Reading the interface of a minibinder for an L,D-transpeptidase

The starting design is a helical minibinder of 64 residues, modelled with its first two helices against strands and a loop of an L,D-transpeptidase family protein from Alphaproteobacteria. All structures and binding outcomes here come from computation, and none has been measured.

Target sequence: MKTQGGSPQQAPKIVVRSLSAGATRGVVSYGNLRFPCALGRTGRRSGKREGDGATPTGDFPLRSAYYRPDRLRRPQTRLSLTPLRPGDGWCDTTQDRNYNRPVRHPYPVSAEEMWRADGLYDLVVVMGYNDRPRVKGRGSAVFMHVARPGMLPTEGCVALARPHLERLLQAVKRNAVVSVRP

Starting design: MAFTREELEVFAREAVEDSLGDPSATYESLRSEFVELFSSDAEEEELVEEVFDEIWAEVMAARQ

The two are predicted to dock like this:
């Protein structure tokens, strides 16, 4: 039985910060954990648009996590976790009825192929950005994923080195929220 | 220590160089924010401060 007096305002937060609005590097913190991360090539933005290269500011629930079962052992996590499959995609075509939703390839319009050769989605978490409700053109496929060598900027995702992302996912509670600060 | 010296240097350089375009940023304000973000105890604080000051001096010297 839920109590009437409880306020859930203290959902555990995965806080994403940097020292300037245009910075492409930042810090992810959760409890006592603190890790470097890569951010969008144009920094952070509250009014994100598709293709603008910005990491959106705001609070985003964690949805699903995926991993490459051929490249790493099943990560320990409280999150919903599904093995990625070669045909898994994510639609980024703003006019498509499945905009910002998972799809299966072959797909008739543009969609990301999530089974990437470069390993960025060897471990990946869907953030609840522009998904409930979806607004066409406000951006899609905003994830937490594995960083490129050198912590190179993303197109808007939050990227961490794989060992750091693994450790973060091991620690987070199911109801954790990603909070990207201005 | 949560961050290597090399990581701290990269972060500090980005922060200091970005501050050059911000007339409200000061050495004191930026340093305080940097230390808060990157250190969790007095031992880490000492290293973080050292790295920030080295990078500040490097960037300012290169621009003067």
């Amino acid at each position: 039985m839920k109590t009437q007096g409880g306020s859930p305002q203290q959902a555990p937060k995965i806080v994403v910060r940097s020292l300037s609005a245009g910075a492409t590097r930042g810090v992810v913190s959760y409890g006592n954990l603190r890790f470097p991360c890569a951010l969008g090539r144009t920094g952070r933005r509250s009014g994100k648009r598709e293709g603008d290269g910005a990491t959106p500011t705001g609070d985003f629930p964690l949805r699903s996590a995926y991993y490459r079962p051929d490249r790493l052992r099943r990560p320990q996590t409280r999150l919903s976790l599904t093995p990625l499959r070669p045909g898994d995609g994510w639609c980024d075509t703003t006019q498509d009825r499945n905009y910002n939703r998972p799809v299966r390839h072959p797909y008739p319009v543009s969609a990301e192929e999530m089974w990437r050769a470069d390993g960025l989605y060897d471990l990946v978490v869907v953030m609840g950005y522009n998904d409930r409700p979806r607004v066409k053109g406000r951006g899609s496929a905003v994830f937490m994923h594995v960083a490129r060598p050198g912590m190179l900027p993303t197109e808007g995702c939050v990227a961490l080195a794989r060992p750091h992302l693994e450790r973060l996912l091991q620690a987070v509670k199911r109801n954790a929220v990603v909070s990207v600060r201005p | 220590m949560a961050f290597t010296r090399e990581e701290l240097e990269v972060f500090a350089r980005e922060a200091v160089e970005d501050s050059l375009g911000d007339p409200s940023a000061t050495y004191e304000s930026l340093r305080s924010e940097f230390v808060e973000l990157f250190s969790s105890d007095a031992e880490e604080e000492e290293l973080v401060e050292e790295v920030f000051d080295e990078i500040w001096a490097e960037v300012m010297a290169a621009r003067q």

The binder's F3 lies across target V27, R34, F35 and P36. In helix 1, F11 packs against target R25, G26, V27 and P36, while D18 hydrogen-bonds to target S20. In helix 2, F34 and L37 touch target L19, and L37 and F38 touch target V27.

Each design is built on and compared with the template, the best design so far. Residues belong to the binder unless marked as the target's.

1. How does predicted affinity change with F38M+S40T? It rises, and this design becomes the template. At position 38 in helix 2, methionine keeps phenylalanine's packing on target V27, though a backbone hydrogen bond to target R34 goes. In the following loop, T40 packs against target R34, which serine only grazed. A flexible chain and an added methyl may fit better, but their contributions cannot be separated.

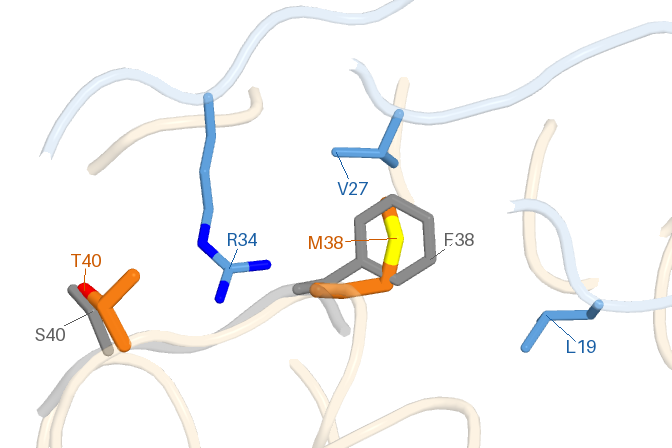
F38M+S40T beside target L19, V27 and R34, with old side chains gray, new ones orange and target residues blue. Here and below, any dashes link polar atoms that lie close in one sampled model; the text counts only contacts that most of the models share.

2. Does F34D cost us any predicted binding? Yes, a great deal, so the template stays. F34 in helix 2 covers target L19, whereas the aspartate design cannot be placed reliably on the target. A short, charged side chain is probably a poor partner for that leucine.

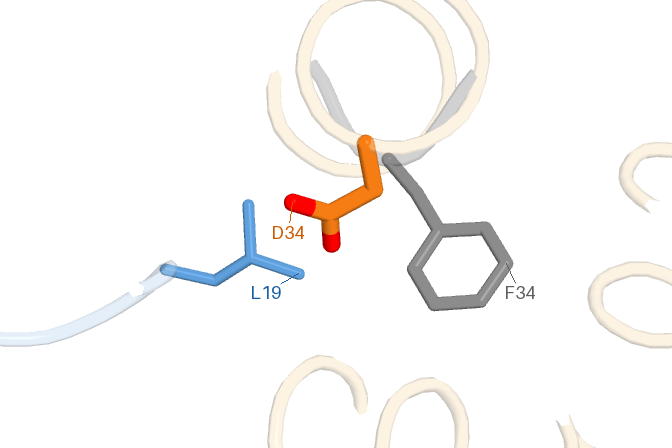
F34D, laid onto the template's pose, beside target L19.

3. Might E7F make this a weaker binder? It is predicted to be stronger, and F7 is carried forward. Glutamate in helix 1 hardly reaches target P36, but phenylalanine packs on both target P36 and R25. Proline's ring and arginine's long stem plausibly suit an aromatic face. Meanwhile F11 trades target V27 and P36 for target S18 and L19.

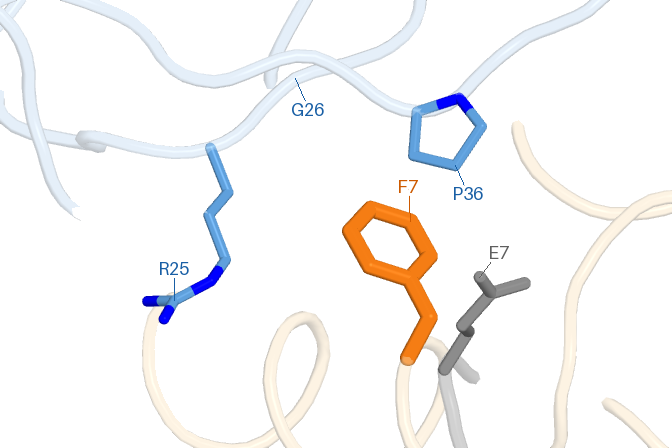
E7F beside target R25, G26 and P36.

4. Does A15G strengthen the modelled hold on the target? Yes, and it joins the template. Alanine in helix 1 packs on target L19, while glycine only brushes target L19 and S20. However, D18 gains packing and a hydrogen bond to the backbone of target G22, and F11 regains target V27, although L37 loses some packing. Removing the methyl may let the helix settle against the target loop.

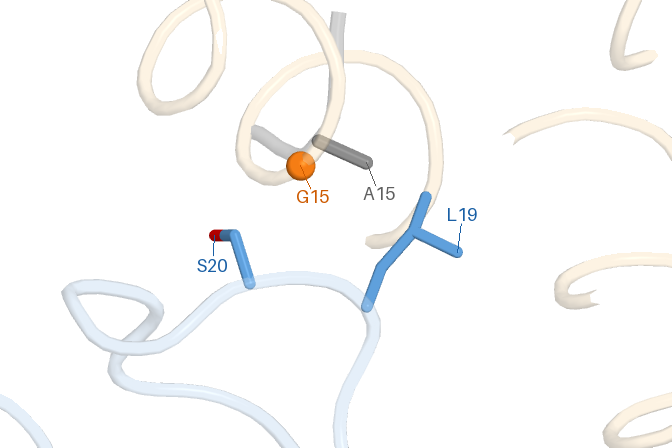
A15G beside target L19 and S20.

5. What happens to predicted affinity with F3Y+S19N? It falls sharply, and neither replacement is kept. Near the N-terminus, tyrosine retains target F35 and P36 but loses target V27 and R34. In helix 1, N19 hydrogen-bonds to the backbone of target L19, where serine merely grazed target S20, but D18 leaves target G22. The new bond seems not to repay the lost packing, and either replacement could be responsible.

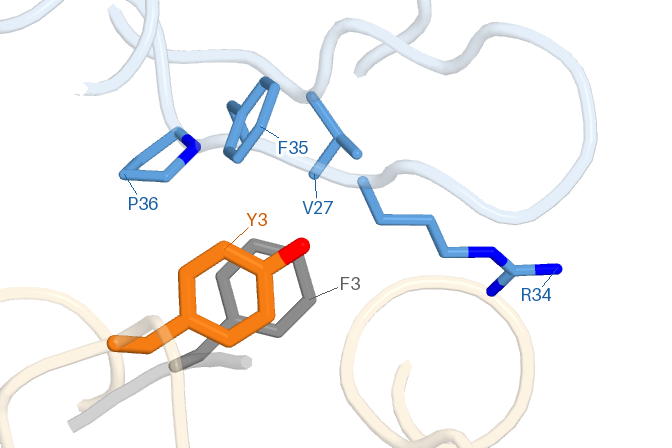
F3Y beside target V27, R34, F35 and P36.

6. Is there a cost in predicted binding from E36D? No, binding holds, and the template is unchanged. Either acid in helix 2 forms a salt bridge with target R17, suggesting that length matters little here. E44's salt bridge with target R34 is among the contacts lost, without evident penalty.

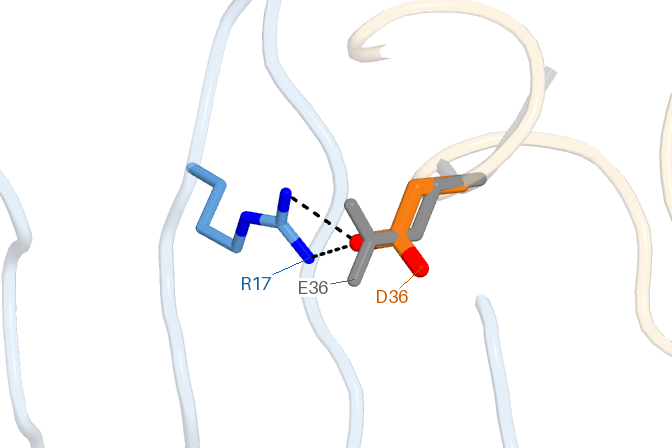
E36D beside target R17.

7. Would E44K leave us with a weaker binder? It is predicted to be about equivalent, so E44 remains. Lysine in helix 3 gives up the salt bridge with target R34 and finds no lasting partner. That bridge appears dispensable, though new contacts, such as M1 with target F35, may compensate.

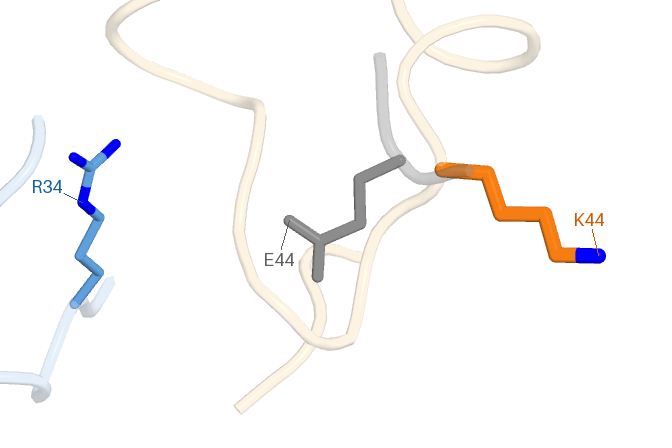
E44K beside target R34.

8. Does L37H tighten the predicted grip? No, it becomes much weaker, and L37 stays. This helix 2 leucine packs on target R17 and hydrogen-bonds through its backbone to target R34. With histidine, no dependable binding arrangement emerges. A flat, polar ring may fit poorly where a branched hydrocarbon sat.

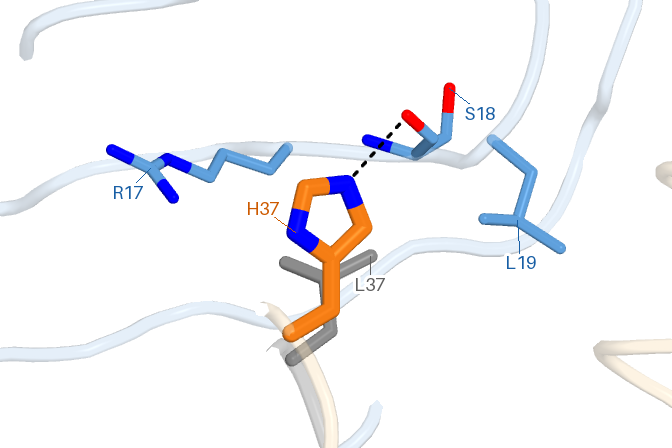
L37H beside target R17, S18 and L19.

9. How does predicted affinity respond to F11Y+T40P? It drops steeply, and both are discarded. F11 spans target S18, L19, R25, G26 and V27, while T40 now only skims target R34. The new design has no trustworthy placement. Tyrosine's hydroxyl may crowd the interface, or proline may distort the loop; the pair cannot tell us which.

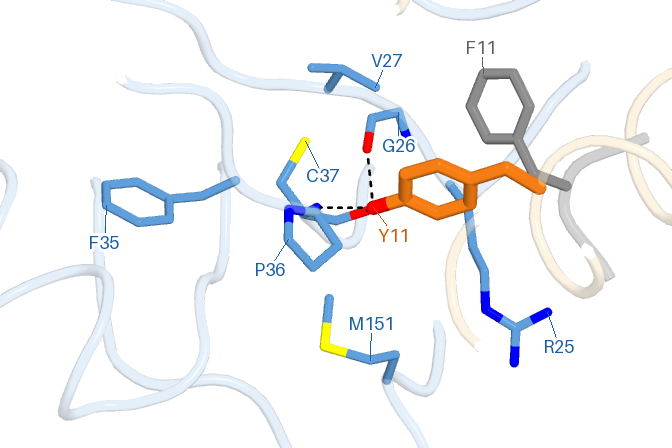
F11Y beside target R25, G26, V27 and neighbouring residues.

10. Do we give up any predicted binding with F11M? No, it holds about level, and the template keeps F11. Methionine retains target R25 and G26 but loses target S18, L19 and V27. L37 picks up target S18 and V27, perhaps compensating, while D18 leaves target G22. A nonpolar chain apparently suffices without a ring.

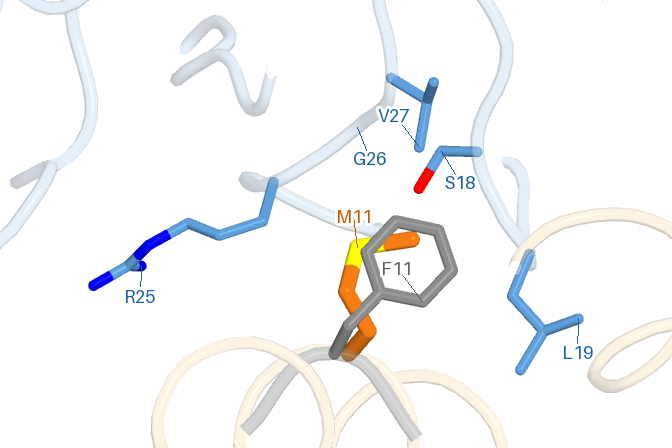
F11M beside target S18, L19, R25, G26 and V27.

11. Could G15A+F34H make the binder weaker? Yes, it is predicted to be weaker, and the template stands. Histidine still packs on target L19, though it is more polar than phenylalanine. The restored alanine makes no stable contact, and the gains seen with glycine, at target G22 and V27, disappear. This agrees with design 4, but histidine may contribute too.

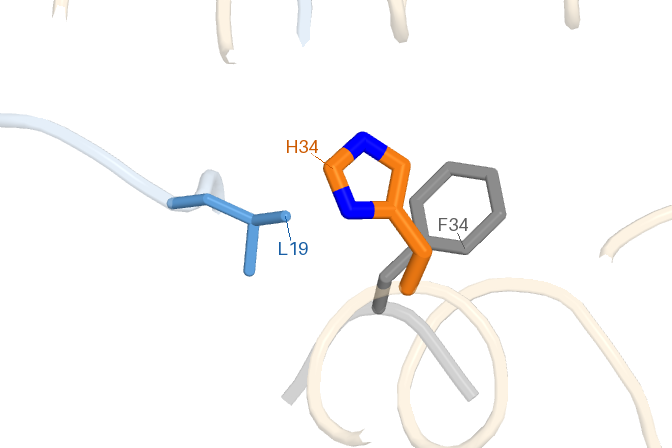
F34H beside target L19.

12. Does M38W strengthen modelled binding? No, it weakens it greatly, so M38 stays. Tryptophan keeps target V27 and reaches target P36, but the backbone hydrogen bond to target R34 goes, and F3 loses target V27. The large ring may crowd F3 on their shared patch.

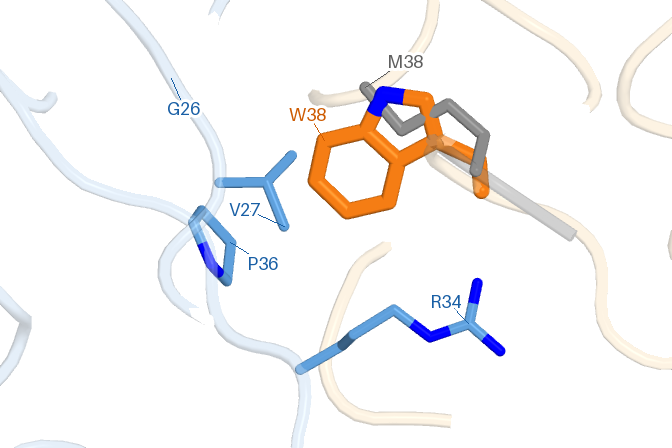
M38W beside target G26, V27, R34 and P36.

13. What change in predicted affinity follows V10A+S39A? It rises, giving a new template. In helix 1, alanine packs on target R25 as valine did, and E14 gains a salt bridge with that arginine. Loop position 39 only grazes target R34 before and after. The smaller A10 may leave room for the bridge, although neither replacement is tested alone.

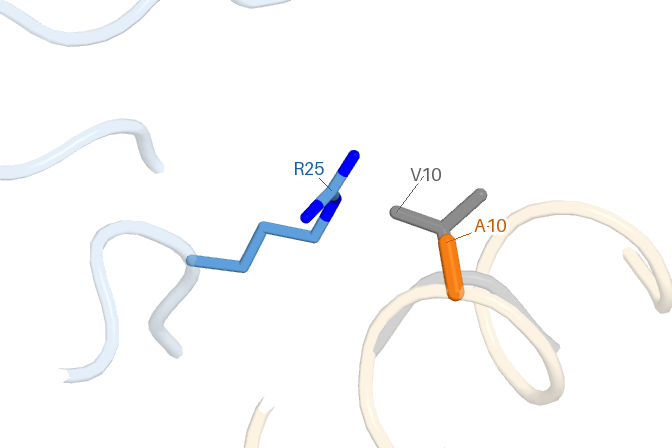
V10A beside target R25.

14. Does F7L cost any predicted binding? Yes, heavily, and F7 is retained. Leucine keeps target P36 but loses target R25, and F11 loses target S18 and L19. Together with design 3, this suggests that position 7 needs the ring's breadth as well as its nonpolar character.

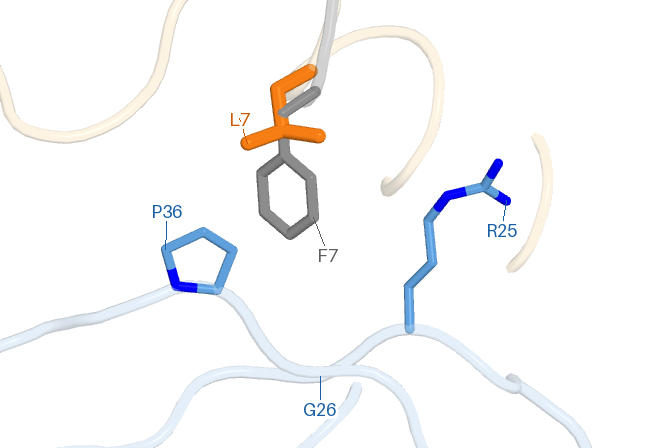
F7L beside target R25, G26 and P36.

15. Is the binder weaker with F3Y+E33A? Yes, in the prediction, so neither is adopted. This time tyrosine keeps all of phenylalanine's partners and adds a hydrogen bond to target R34. In helix 2, alanine loses E33's salt bridge with target R17 and most of its packing on target L19. That loss is a plausible cause, but F7 also leaves target R25, and tyrosine's effect is not isolated.

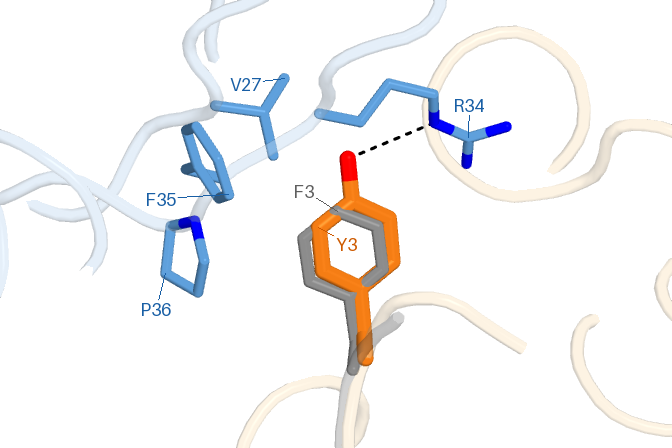
F3Y beside target V27, R34, F35 and P36.

16. Does E36D strengthen predicted binding on the present template? No, it stays roughly where it was, and E36 remains. Aspartate preserves the salt bridge with target R17 and adds a backbone hydrogen bond to target R34. Again, the two acids appear interchangeable.

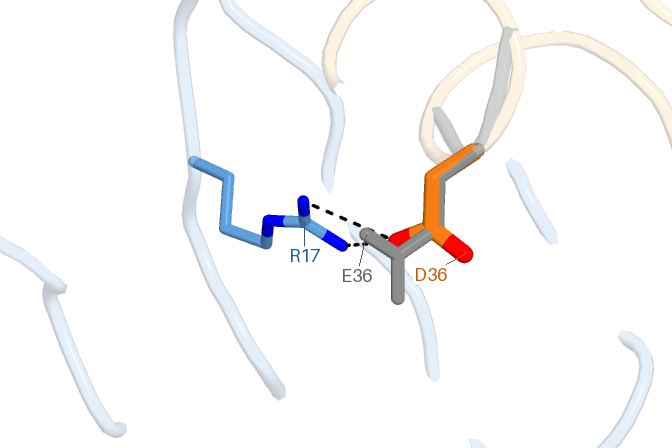
E36D beside target R17.

17. Where does A12Q take predicted affinity? It falls, and A12 is kept. Alanine in helix 1 lightly touches target L19, whereas glutamine has no steady contact. E14 loses packing on target T24, and D18 leaves target G22. The longer chain may shift the helix, though contacts alone do not explain the drop, since design 10 tolerates losing target G22.

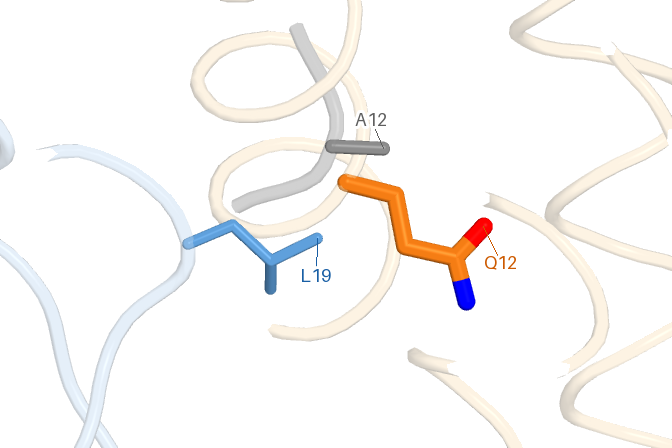
A12Q beside target L19.

The best overall is design 13, carrying E7F+V10A+A15G+F38M+S39A+S40T. It is predicted to bind far better than the start, with a confidently modelled interface.

Final design: MAFTREFLEAFAREGVEDSLGDPSATYESLRSEFVELMATDAEEEELVEEVFDEIWAEVMAARQ

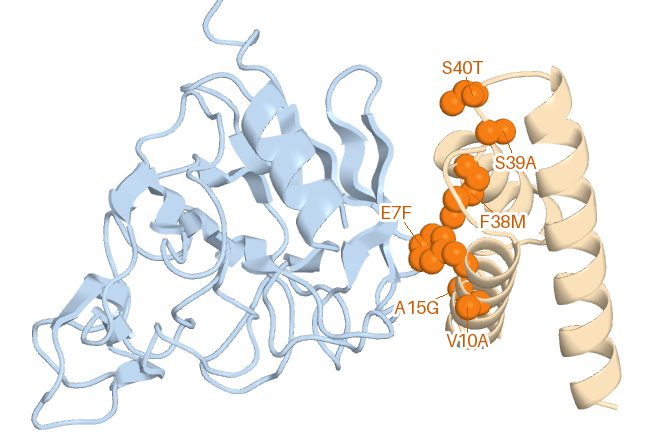
The final complex, with the target pale blue, the binder pale orange and side chains that differ from the start as orange spheres.

The predictions favor nonpolar cover over the target's strands: F3 across target V27 and R34 to P36, phenylalanine at 7 against target R25 and P36, phenylalanine or methionine at 11, and M38 on target V27. They also favor F34 on target L19 and L37 on target R17.

Acids complete the modelled interface, with E14 at target R25, D18 at target S20 and G22, and E33 and either acid at 36 at target R17. Small residues are favored in helix 1: glycine at 15, alanine at 12 and, less certainly, alanine at 10.

The predictions argue against aspartate at 34, histidine at 37, tryptophan at 38, leucine at 7 and glutamine at 12. Tyrosine at 3 or 11, N19, A33, H34 and P40 warrant caution, but each fares poorly only in combination with another replacement.